User: Here are two sequences to work from. The target is a cyclin C-terminal domain-containing protein from Mesangiospermae, perhaps one domain of the full protein: MENSILEKLGWTLTVPTAYHFLVRFIKAAVADKELENMVFYLAELGLMQYAMLQYCPSMFAASSVYAAKCALKNTPLWNETLKNYTGFCECQLIECARQLESFHSEAA
The binder is a nanobody, numbered sequentially along the chain: QVQLQESGGGLVQAGGSLRLSCAASRSIDGALALNWYRQPPGMQRELVATIGHQGTTIYADSVKGRFTISRDRARNTVYLQMNSLKPEDTGVYYCNAGYYDKDEYDVDEYWGQGTQVTVSS

Predicted structure:
């Protein structure tokens, strides 16, 4: 309960915090320009959505990278470097990423 | 270095309107997000509104429907239109921008000095 409240307050108070994680995770993914652009695009779409408030900034950022790799079929989708650097395994990102893809499909 | 300069604050009656401006010394096209924060008296600074690089806007629940964030890329200026003002909107309003540093994979964050908004009942 307290952790969820702190995560929501951190999200609401520090929208730029998600961007700090995002750029670091883009580096860890060794993203080319196409992947980088897709990550920023999906993250901005997700920031509009109330549903994304349930995810802490680092999980939101990691899920944005994962969703972008899925959208571009950029394999491997999630490797040991990304797992170690972000602290999330692929399984932890699937639901947030699925929601981001849903927002993307609706916008396309 | 980016300089952010707020203007447009002042004293206004409840129900009134104000428009804040924030002029940036560097092109705002480089910003991932442009934000307005406020600090009510005796309270912590809180996010009021944000506008993302693609124009996506996000508002705190307390200001939705009353405040509008916008930008003018040609003038490197971000605005906050504040309508139907309430005494609880009183505070110092700060402009904030996060610029992407592609070379360092970092976000460089800049703050304005703040402009006072006082809403009397």
């Amino acid at each position: 309960m307290e952790n969820s409240i702190l995560e929501k307050l951190g999200w609401t108070l520090t929208v730029p915090t998600a961007y700090h994680f995002l750029v670091r995770f883009i580096k860890a993914a060794v993203a080319d320009k196409e992947l980088e652009n897709m990550v920023f695009y999906l993250a901005e779409l997700g920031l509009m959505q109330y549903a994304m408030l349930q995810y802490c900034p680092s999980m939101f950022a990691a899920s944005s990278v994962y969703a972008a790799k899925c959208a571009l079929k950029n394999t491997p989708l999630w490797n040991e470097t990304l797992k170690n650097y972000t602290g999330f395994c692929e399984c932890q990102l699937i639901e947030c990423a699925r929601q981001l893809e849903s927002f993307h499909s609706e916008a396309a | 270095q980016v300089q952010l300069q707020e203007s447009g604050g002042g004293l206004v009656q409840a129900g009134g309107s104000l428009r804040l401006s924030c002029a940036a010394s560097r092109s705002i096209d480089g910003a991932l997000a442009l934000n307005w924060y406020r600090q009510p008296p005796g309270m912590q600074r809180e996010l009021v509104a944000t506008i993302g690089h693609q124009g996506t806007t996000i508002y705190a629940d307390s200001v939705k429907g009353r405040f509008t964030i916008s930008r003018d890329r040609a003038r490197n200026t971000v605005y906050l239109q504040m309508n139907s003002l309430k005494p609880e909107d009183t505070g110092v309003y700060y402009c904030n921008a996060g610029y992407y540093d592609k070379d360092e994979y970092d976000v460089d964050e800049y703050w304005g000095q703040g402009t006072q908004v006082t809403v009397s009942s």
Where does the binder sit?

Advisor: On a helical face of the target. Greasy residues (Val15, Pro16, Tyr19, Val23, Ile26, Phe40, Leu47, Met48) lie among charged ones: Lys27, Lys33, Glu36 and Glu44. In the binder, CDR1 offers Leu32 to target Tyr19 and Phe40. CDR2, residues 53 to 56, hydrogen-bonds to target Glu44. CDR3 brings Tyr100 and Lys102 to target Glu36, Tyr105 to target Ile26 and Lys27, and Val107 to target Tyr19, His20 and Val23. All these contacts, and every outcome below, come from a structure prediction model and may not reflect real binding.

User: We would like to know, if possible, whether the first mutant, with phenylalanine in place of Leu32 and glutamate in place of Gln54, should be considered a downgrade from the reference. Leu32 touches target Tyr19 and Phe40; Gln54 lies on target Tyr41 and Glu44 and hydrogen-bonds to Glu44 through its backbone.

Advisor: Yes, a predicted downgrade. Phe32 adds target Val23, but Glu54 leaves Glu44 for target Asn37, Phe40 and Tyr41. Binder Thr56 loses its backbone hydrogen bond to Glu44, and Tyr100 loses packing on Glu36 and Phe40. Repulsion between Glu54 and target Glu44 is a likely contributor, though the two substitutions are not separated.

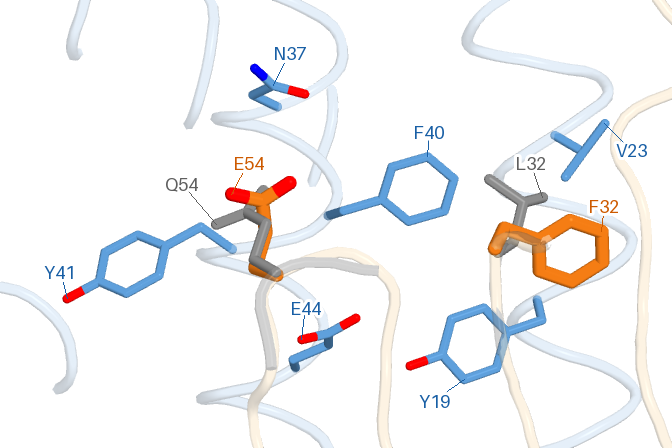
The substitutions Leu32 to phenylalanine and Gln54 to glutamate, with the old side chains gray, the new ones orange and target residues including Tyr19, Phe40 and Glu44 blue. These views use one predicted model apiece and draw its polar contacts as dashes; only those that persist from model to model count as bonds in the text.

User: True or false: tyrosine in place of Gly52, tyrosine in place of Asn96 and leucine in place of Val107 together strengthen binding to the target. Gly52 only grazes target Glu44, Asn96 touches nothing steadily, and Val107 contacts target Tyr19, His20 and Val23.

Advisor: False; binding is predicted to get weaker. Tyr52 reaches target Tyr19, Glu44 and Leu47, and binder Glu109 gains a hydrogen bond to target His20. Yet His53 and Thr56 lose their hydrogen bonds to Glu44, perhaps because the bulky Tyr52 crowds them. Leu107 gives up Val23, and Tyr96 merely brushes Pro16.

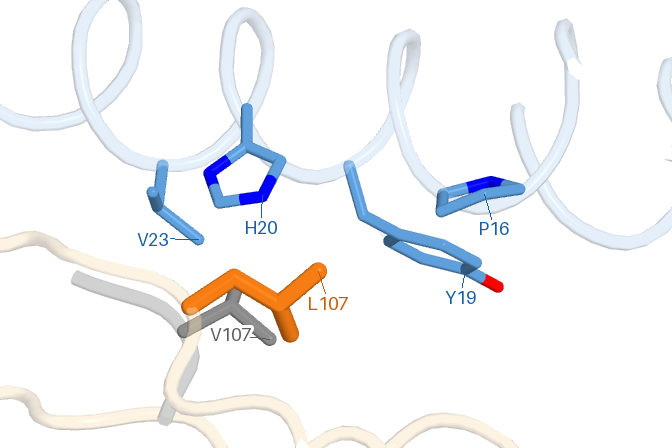
The substitution of Val107 by leucine, near target Pro16, Tyr19, His20 and Val23.

User: What's the verdict on asparagine in place of Thr56 with arginine in place of Lys102? Thr56 hydrogen-bonds to target Glu44 through both backbone and side chain and touches Met48; Lys102 forms a salt bridge with target Glu36.

Advisor: Favourable: binding is predicted to improve, and this mutant becomes the reference. Asn56 keeps every contact of Thr56. Arg102 keeps the salt bridge and adds packing on Glu36, though it sits near the like-charged Lys33 of the target. The contacts change too little to say which substitution helps.

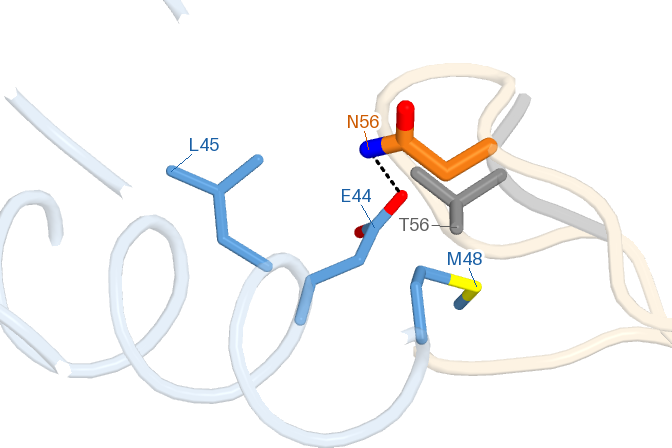
The substitution of Thr56 by asparagine, near target Glu44, Leu45 and Met48.

User: Is it correct to say that the mutant with glutamate in place of Asn56 and valine in place of Glu109 outperforms the reference? Asn56 holds target Glu44 and touches Met48; Glu109 lightly meets target Pro16 and His20.

Advisor: Incorrect; it is predicted to underperform by a wide margin. The model finds no placement it trusts, so there are no new contacts to read. A plausible reason is that Glu56 would set a negative charge against target Glu44, but the change at 109 may contribute.

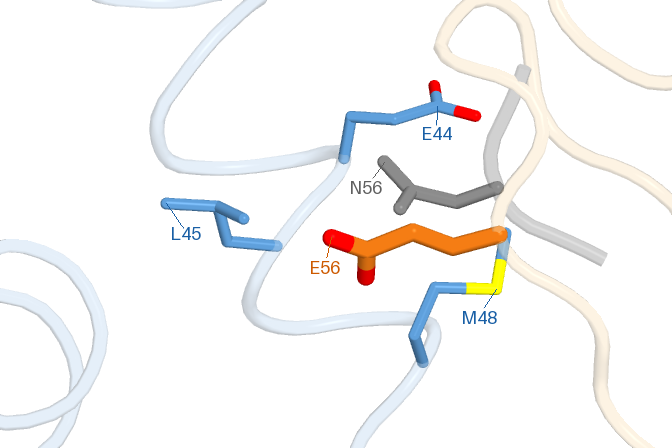
The substitution of Asn56 by glutamate, near target Glu44, Leu45 and Met48.

User: Should the mutant with tryptophan in place of Leu32 and arginine in place of Gly52 be considered a downgrade? Leu32 touches target Tyr19 and Phe40, and Gly52 skims Glu44.

Advisor: Yes, a large predicted downgrade. Again no trustworthy pose emerges. Tryptophan is much larger than leucine and may not fit at 32. Charge alone would not argue against Arg52 near target Glu44, so its share is unclear.

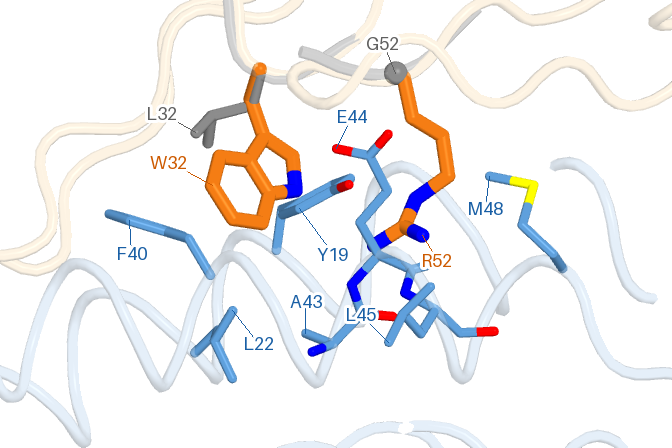
The substitutions Leu32 to tryptophan and Gly52 to arginine, laid onto the earlier design's pose, near target Tyr19, Phe40, Glu44 and Met48.

User: True or false: tyrosine in place of Gly55 plus phenylalanine in place of Tyr59 strengthens binding. Both old residues have only light contacts, Gly55 with target Glu44 and Tyr59 with target Glu7.

Advisor: False; binding is predicted to get weaker. Tyr55 still only skims Glu44, and Phe59 lightly meets target Trp11. The binder shifts: His53 and Gln54 gain target Phe40, and binder Glu46 pairs with target Lys8, but Asn56 loses its backbone hydrogen bond to Glu44 and its Met48 contact, and Arg102 loses packing on Glu36. The bulk of Tyr55 may force the shift.

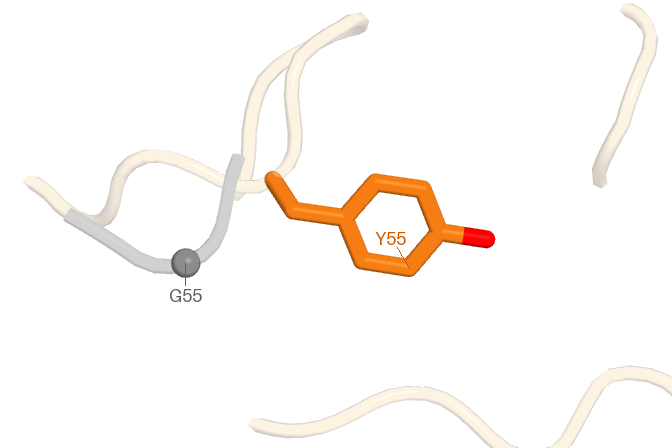
The substitution of Gly55 by tyrosine, with no target residue close enough to be drawn.

User: What's the verdict on leucine in place of both Gln54 and Ile58? Gln54 lies on target Tyr41 and Glu44 with a backbone hydrogen bond to Glu44; Ile58 touches target Met48.

Advisor: Neutral. Predicted binding is about unchanged, and the reference stays. Leu54 keeps all the contacts of Gln54, including the hydrogen bond, which comes from the backbone and so can survive a change of side chain. Leu58 adds target Trp11, and binder Thr50 gains Met48.

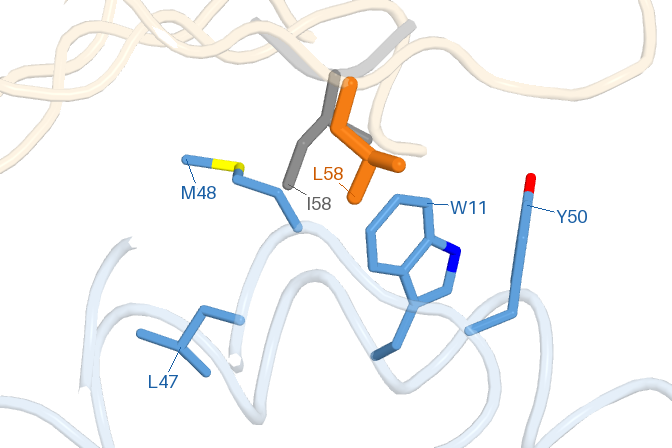
The substitution of Ile58 by leucine, near target Trp11, Leu47, Met48 and Tyr50.

User: Is it correct to say that leucine in place of Asn56 with glycine in place of Asp106 outperforms the reference? Asn56 bonds to target Glu44 through backbone and side chain; Asp106 grazes target His20, Val23 and Arg24.

Advisor: Incorrect; it is predicted to underperform. Leu56 keeps the backbone hydrogen bond and adds target Leu45, but its side chain cannot hydrogen-bond to Glu44, a likely cost. Gly106 retains only a faint touch on Val23, and its effect is not isolated.

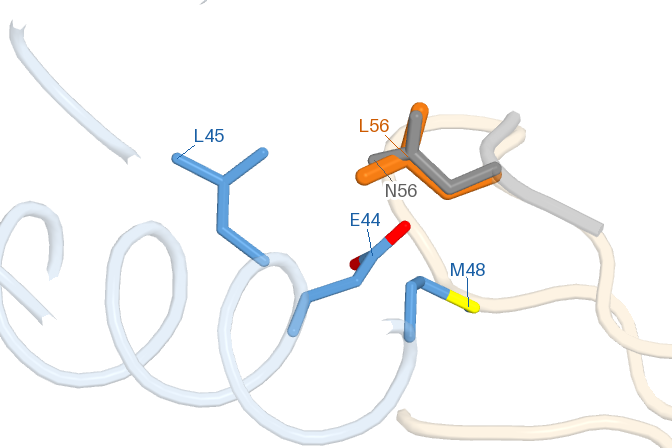
The substitution of Asn56 by leucine, near target Glu44, Leu45 and Met48.

User: Is the mutant with histidine in place of Arg102 and aspartate in place of Tyr105 a downgrade? Arg102 pairs with target Glu36, while Tyr105 covers target Ile26 and Lys27.

Advisor: Yes, and a large one by prediction. His102 has no steady contact. Asp105 pairs with target Lys27 but abandons Ile26. The pose shifts, Tyr100 loses its hydrogen bond to Glu36, and Asn56 loses its backbone bond to Glu44 and its Met48 contact. Losing the salt bridge at 102 and the aromatic ring at 105 probably outweighs the new charge pair.

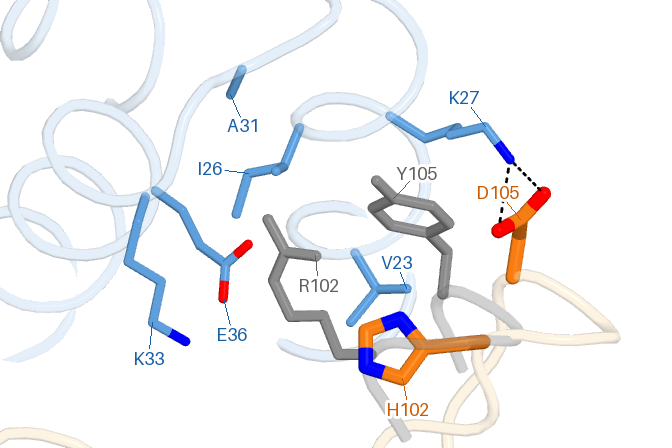
The substitutions Arg102 to histidine and Tyr105 to aspartate, near target Val23, Ile26, Lys27, Lys33 and Glu36.

User: True or false: tryptophan in place of Asp106 and alanine in place of Glu109 strengthen binding. Asp106 skims target His20, Val23 and Arg24; Glu109 lightly meets Pro16 and His20.

Advisor: False; weaker binding is predicted. For all its size, Trp106 only skims the same three target residues. Ala109 reaches nothing, and binder Leu47 loses target Trp11. These small changes do not clearly explain the result.

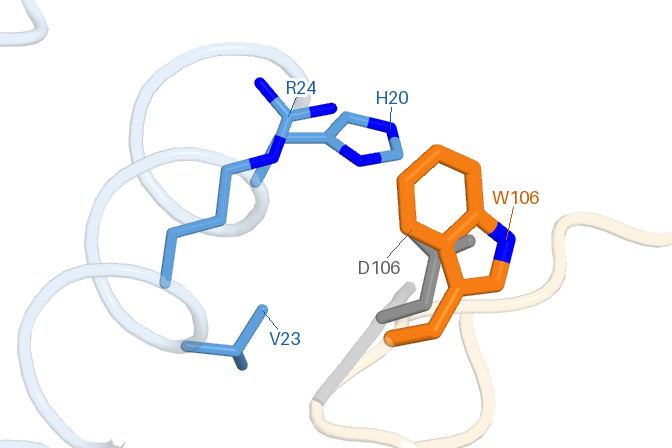
The substitution of Asp106 by tryptophan, near target His20, Val23 and Arg24.

User: What's the verdict on isoleucine in place of Leu32 and asparagine in place of Gln54? Leu32 touches target Tyr19 and Phe40; Gln54 lies on Tyr41 and Glu44, with its backbone bonded to Glu44.

Advisor: Unfavourable, with weaker binding predicted. Ile32 keeps both contacts, and Asn54 keeps its own while adding a side-chain hydrogen bond to Glu44. The contacts therefore do not account for the loss.

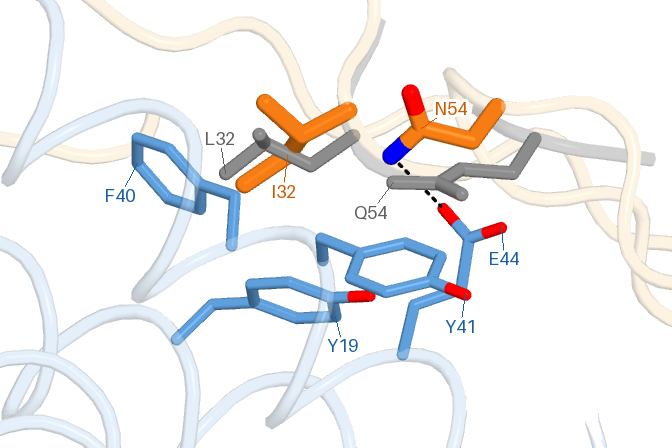
The substitutions Leu32 to isoleucine and Gln54 to asparagine, near target Tyr19, Phe40, Tyr41 and Glu44.

User: Does the mutant with leucine in place of Gly52 and phenylalanine in place of Val107 outperform the reference? Gly52 barely reaches target Glu44; Val107 touches Tyr19, His20 and Val23.

Advisor: Correct; it is predicted to outperform the reference and replaces it. Leu52 now meets target Val15 and Glu44, and Phe107 adds Pro16 to its contacts. Asn56 loses its backbone hydrogen bond to Glu44 and its packing there, but keeps the side-chain bond. More greasy surface covered is the likely gain, shared between the two.

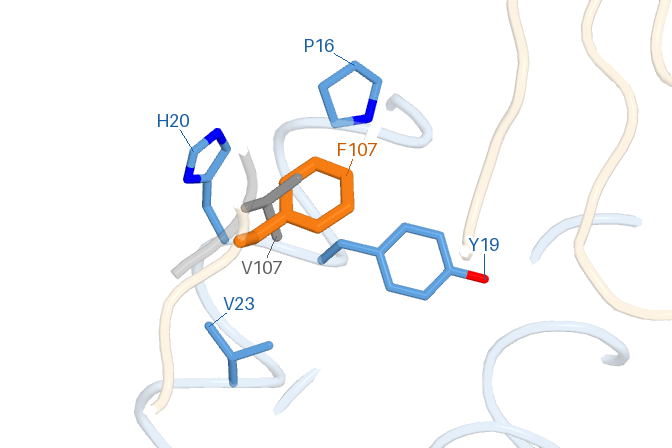
The substitution of Val107 by phenylalanine, near target Pro16, Tyr19, His20 and Val23.

User: On that reference, is the mutant with leucine in place of Gln54, lysine in place of Arg102 and glutamate in place of Asp106 a downgrade? Gln54 lies on target Tyr41 and Glu44, Arg102 pairs with Glu36, and Asp106 grazes Val23.

Advisor: No, a predicted upgrade, and the new reference. Leu54 keeps its contacts and backbone hydrogen bond, Lys102 keeps the salt bridge but not the extra packing on Glu36, and Glu106 still only grazes Val23. The contacts do not show where the gain arises.

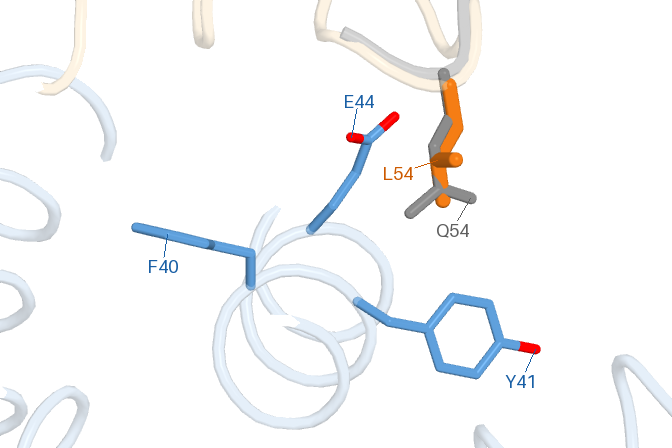
The substitution of Gln54 by leucine, near target Phe40, Tyr41 and Glu44.

User: True or false: methionine in place of Leu52 and threonine in place of Tyr105 strengthen binding. Leu52 touches target Val15 and Glu44; Tyr105 covers Ile26 and Lys27.

Advisor: False; binding is predicted to get much weaker. Met52 actually adds target Leu47 and Met48, and binder Ala33 and Ile58 gain contacts too. Thr105, however, keeps only Lys27. The loss of the aromatic ring is the likelier cause, though the pair is not separated.

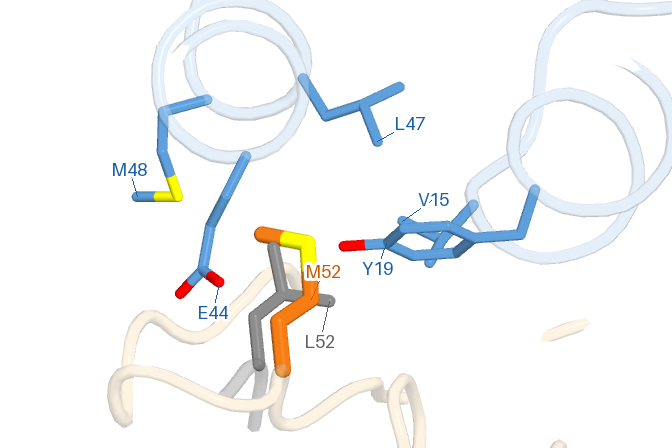
The substitution of Leu52 by methionine, near target Val15, Tyr19, Glu44, Leu47 and Met48.

User: What's the verdict on asparagine in place of both Glu106 and Phe107? Glu106 brushes target Val23; Phe107 covers Pro16, Tyr19 and His20.

Advisor: Unfavourable, with weaker binding predicted. Asn106 changes little, but Asn107 retains only target Tyr19, and binder Glu109 loses its hydrogen bond to His20. A small polar side chain probably suits this greasy spot poorly.

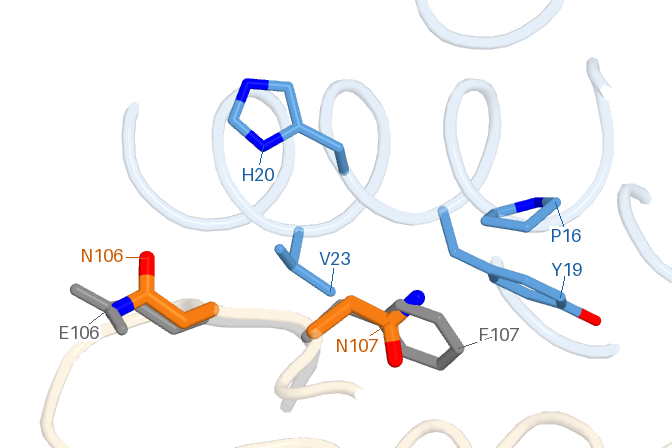
The substitutions Glu106 and Phe107 to asparagine, near target Pro16, Tyr19, His20 and Val23.

User: Does glutamate in place of Asp103 with valine in place of Phe107 outperform the reference? Asp103 has no steady contact; Phe107 covers target Pro16, Tyr19 and His20.

Advisor: Incorrect; it is predicted to underperform. Glu103 still touches nothing steadily. Val107 swaps Pro16 for Val23, the pose shifts, and Leu52 loses target Val15. The smaller Val107 probably fills the site less well.

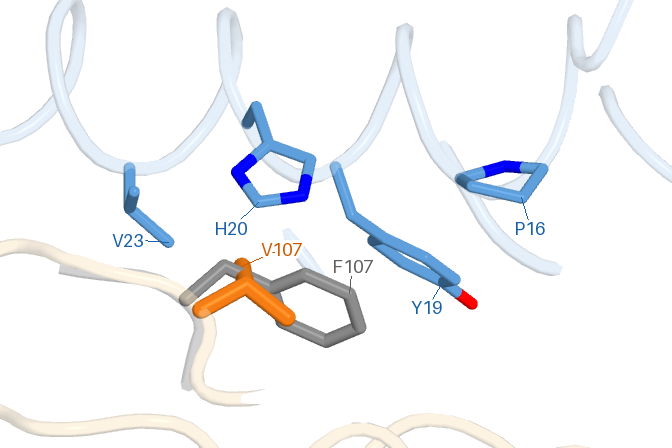
The substitution of Phe107 by valine, in the mutant that also changes Asp103, near target Pro16, Tyr19, His20 and Val23.

User: Should aspartate in place of Glu106, again with valine in place of Phe107, be considered a downgrade? Glu106 only brushes target Val23, and Phe107's contacts are as before.

Advisor: Yes, a predicted downgrade. Asp106 gains a hydrogen bond to target His20, yet Val107 again trades Pro16 for Val23, the pose shifts, and Leu52 leaves Val15. The new polar bond apparently does not make up for the lost bulk.

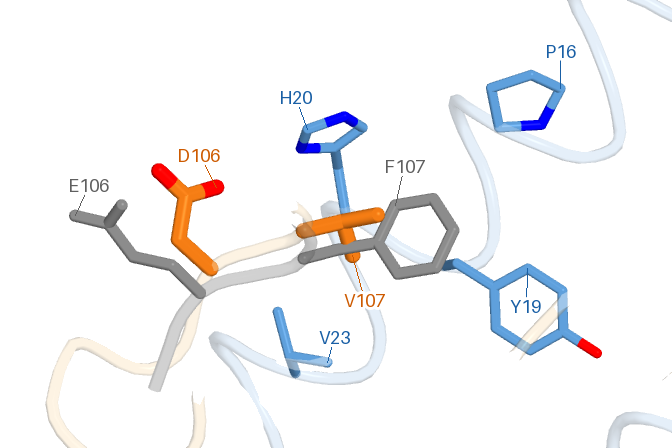
The substitutions Glu106 to aspartate and Phe107 to valine, near target Pro16, Tyr19, His20 and Val23.

User: True or false: glutamine in place of Leu54, with valine in place of Phe107, strengthens binding. Leu54 lies on target Tyr41 and Glu44 with a backbone hydrogen bond to Glu44; Phe107 covers Pro16, Tyr19 and His20.

Advisor: False; weaker binding is predicted. Gln54 keeps its contacts, but the pose shifts and Leu52 again loses Val15. His53 loses its backbone bond to Glu44, and Glu109 its bond to His20. Val107 is common to three losing mutants, which makes its smaller size a reasonable suspect, not a proven one.

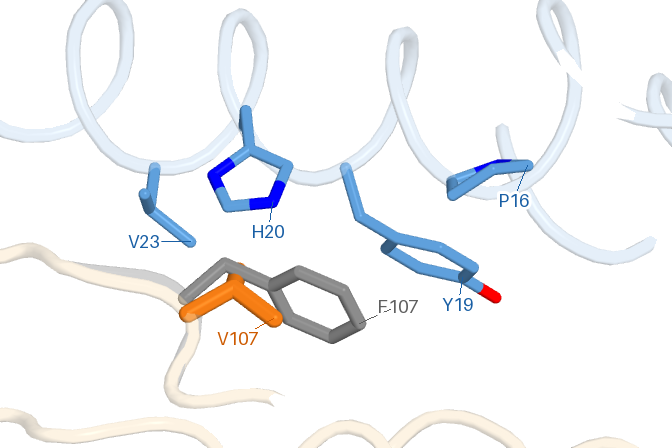
The substitution of Phe107 by valine, in the mutant that also changes Leu54, near target Pro16, Tyr19, His20 and Val23.

User: What's the verdict on histidine in place of Leu52 and asparagine in place of Thr57? Leu52 touches target Val15 and Glu44; Thr57 grazes Met48.

Advisor: Unfavourable, with much weaker binding predicted. His52 hydrogen-bonds to target Glu44 but leaves Val15, and Asn57 has no steady contact. As the pose shifts, Leu54 loses its backbone bond to Glu44 and Asn56 its side-chain one. Swapping a greasy residue for a polar one probably costs more than it brings.

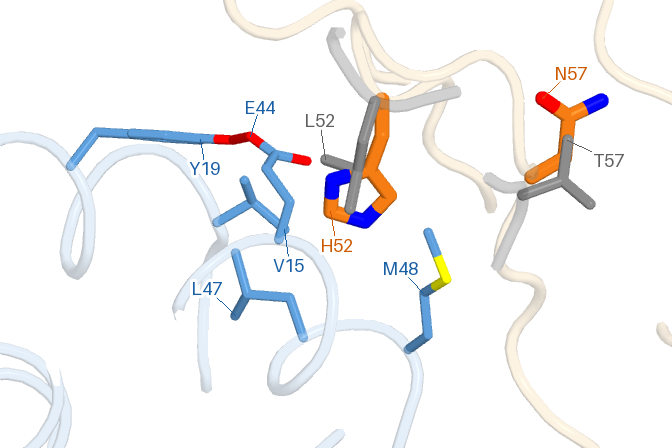
The substitutions Leu52 to histidine and Thr57 to asparagine, near target Val15, Tyr19, Glu44, Leu47 and Met48.

User: Which design stands as the overall best?

Advisor: The reference set by the mutant with Leu54, Lys102 and Glu106. It is predicted to bind far better than the start, from which it differs by Leu52, Leu54, Asn56, Glu106 and Phe107; position 102 is back to its original lysine. Its sequence: QVQLQESGGGLVQAGGSLRLSCAASRSIDGALALNWYRQPPGMQRELVATILHLGNTIYADSVKGRFTISRDRARNTVYLQMNSLKPEDTGVYYCNAGYYDKDEYEFDEYWGQGTQVTVSS

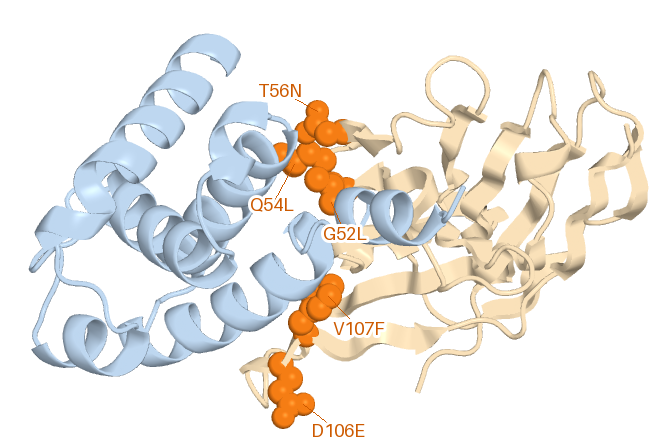
The whole final complex, with the target pale blue, the binder pale orange and the side chains that differ from the start shown as orange spheres.

User: So what does this target want from a binder?

Advisor: The predictions favor greasy side chains over its greasy patches. At 52 that means leucine, against target Val15; tyrosine, arginine, methionine and histidine all appear in losing mutants. At 107 it means phenylalanine, against Pro16, Tyr19 and His20, rather than valine, leucine or asparagine. Leucine at 32 is best kept, since phenylalanine, tryptophan and isoleucine each came with a loss. Tyrosine at 105 looks important over Ile26 and Lys27: both mutants lacking it fall far behind.

The target's acidic residues call for hydrogen bonds or positive charge. Asparagine at 56 suits Glu44, and lysine or arginine at 102 pairs with Glu36, where histidine does not. Position 54 accepts glutamine or leucine, as its backbone makes the bond. Tyr100, never varied, also holds Glu36.

What to avoid is glutamate at 54 or 56, close to Glu44, and bulk at 55. Nearly all of these substitutions were tested in combination, so each lesson is a lean, not a proof.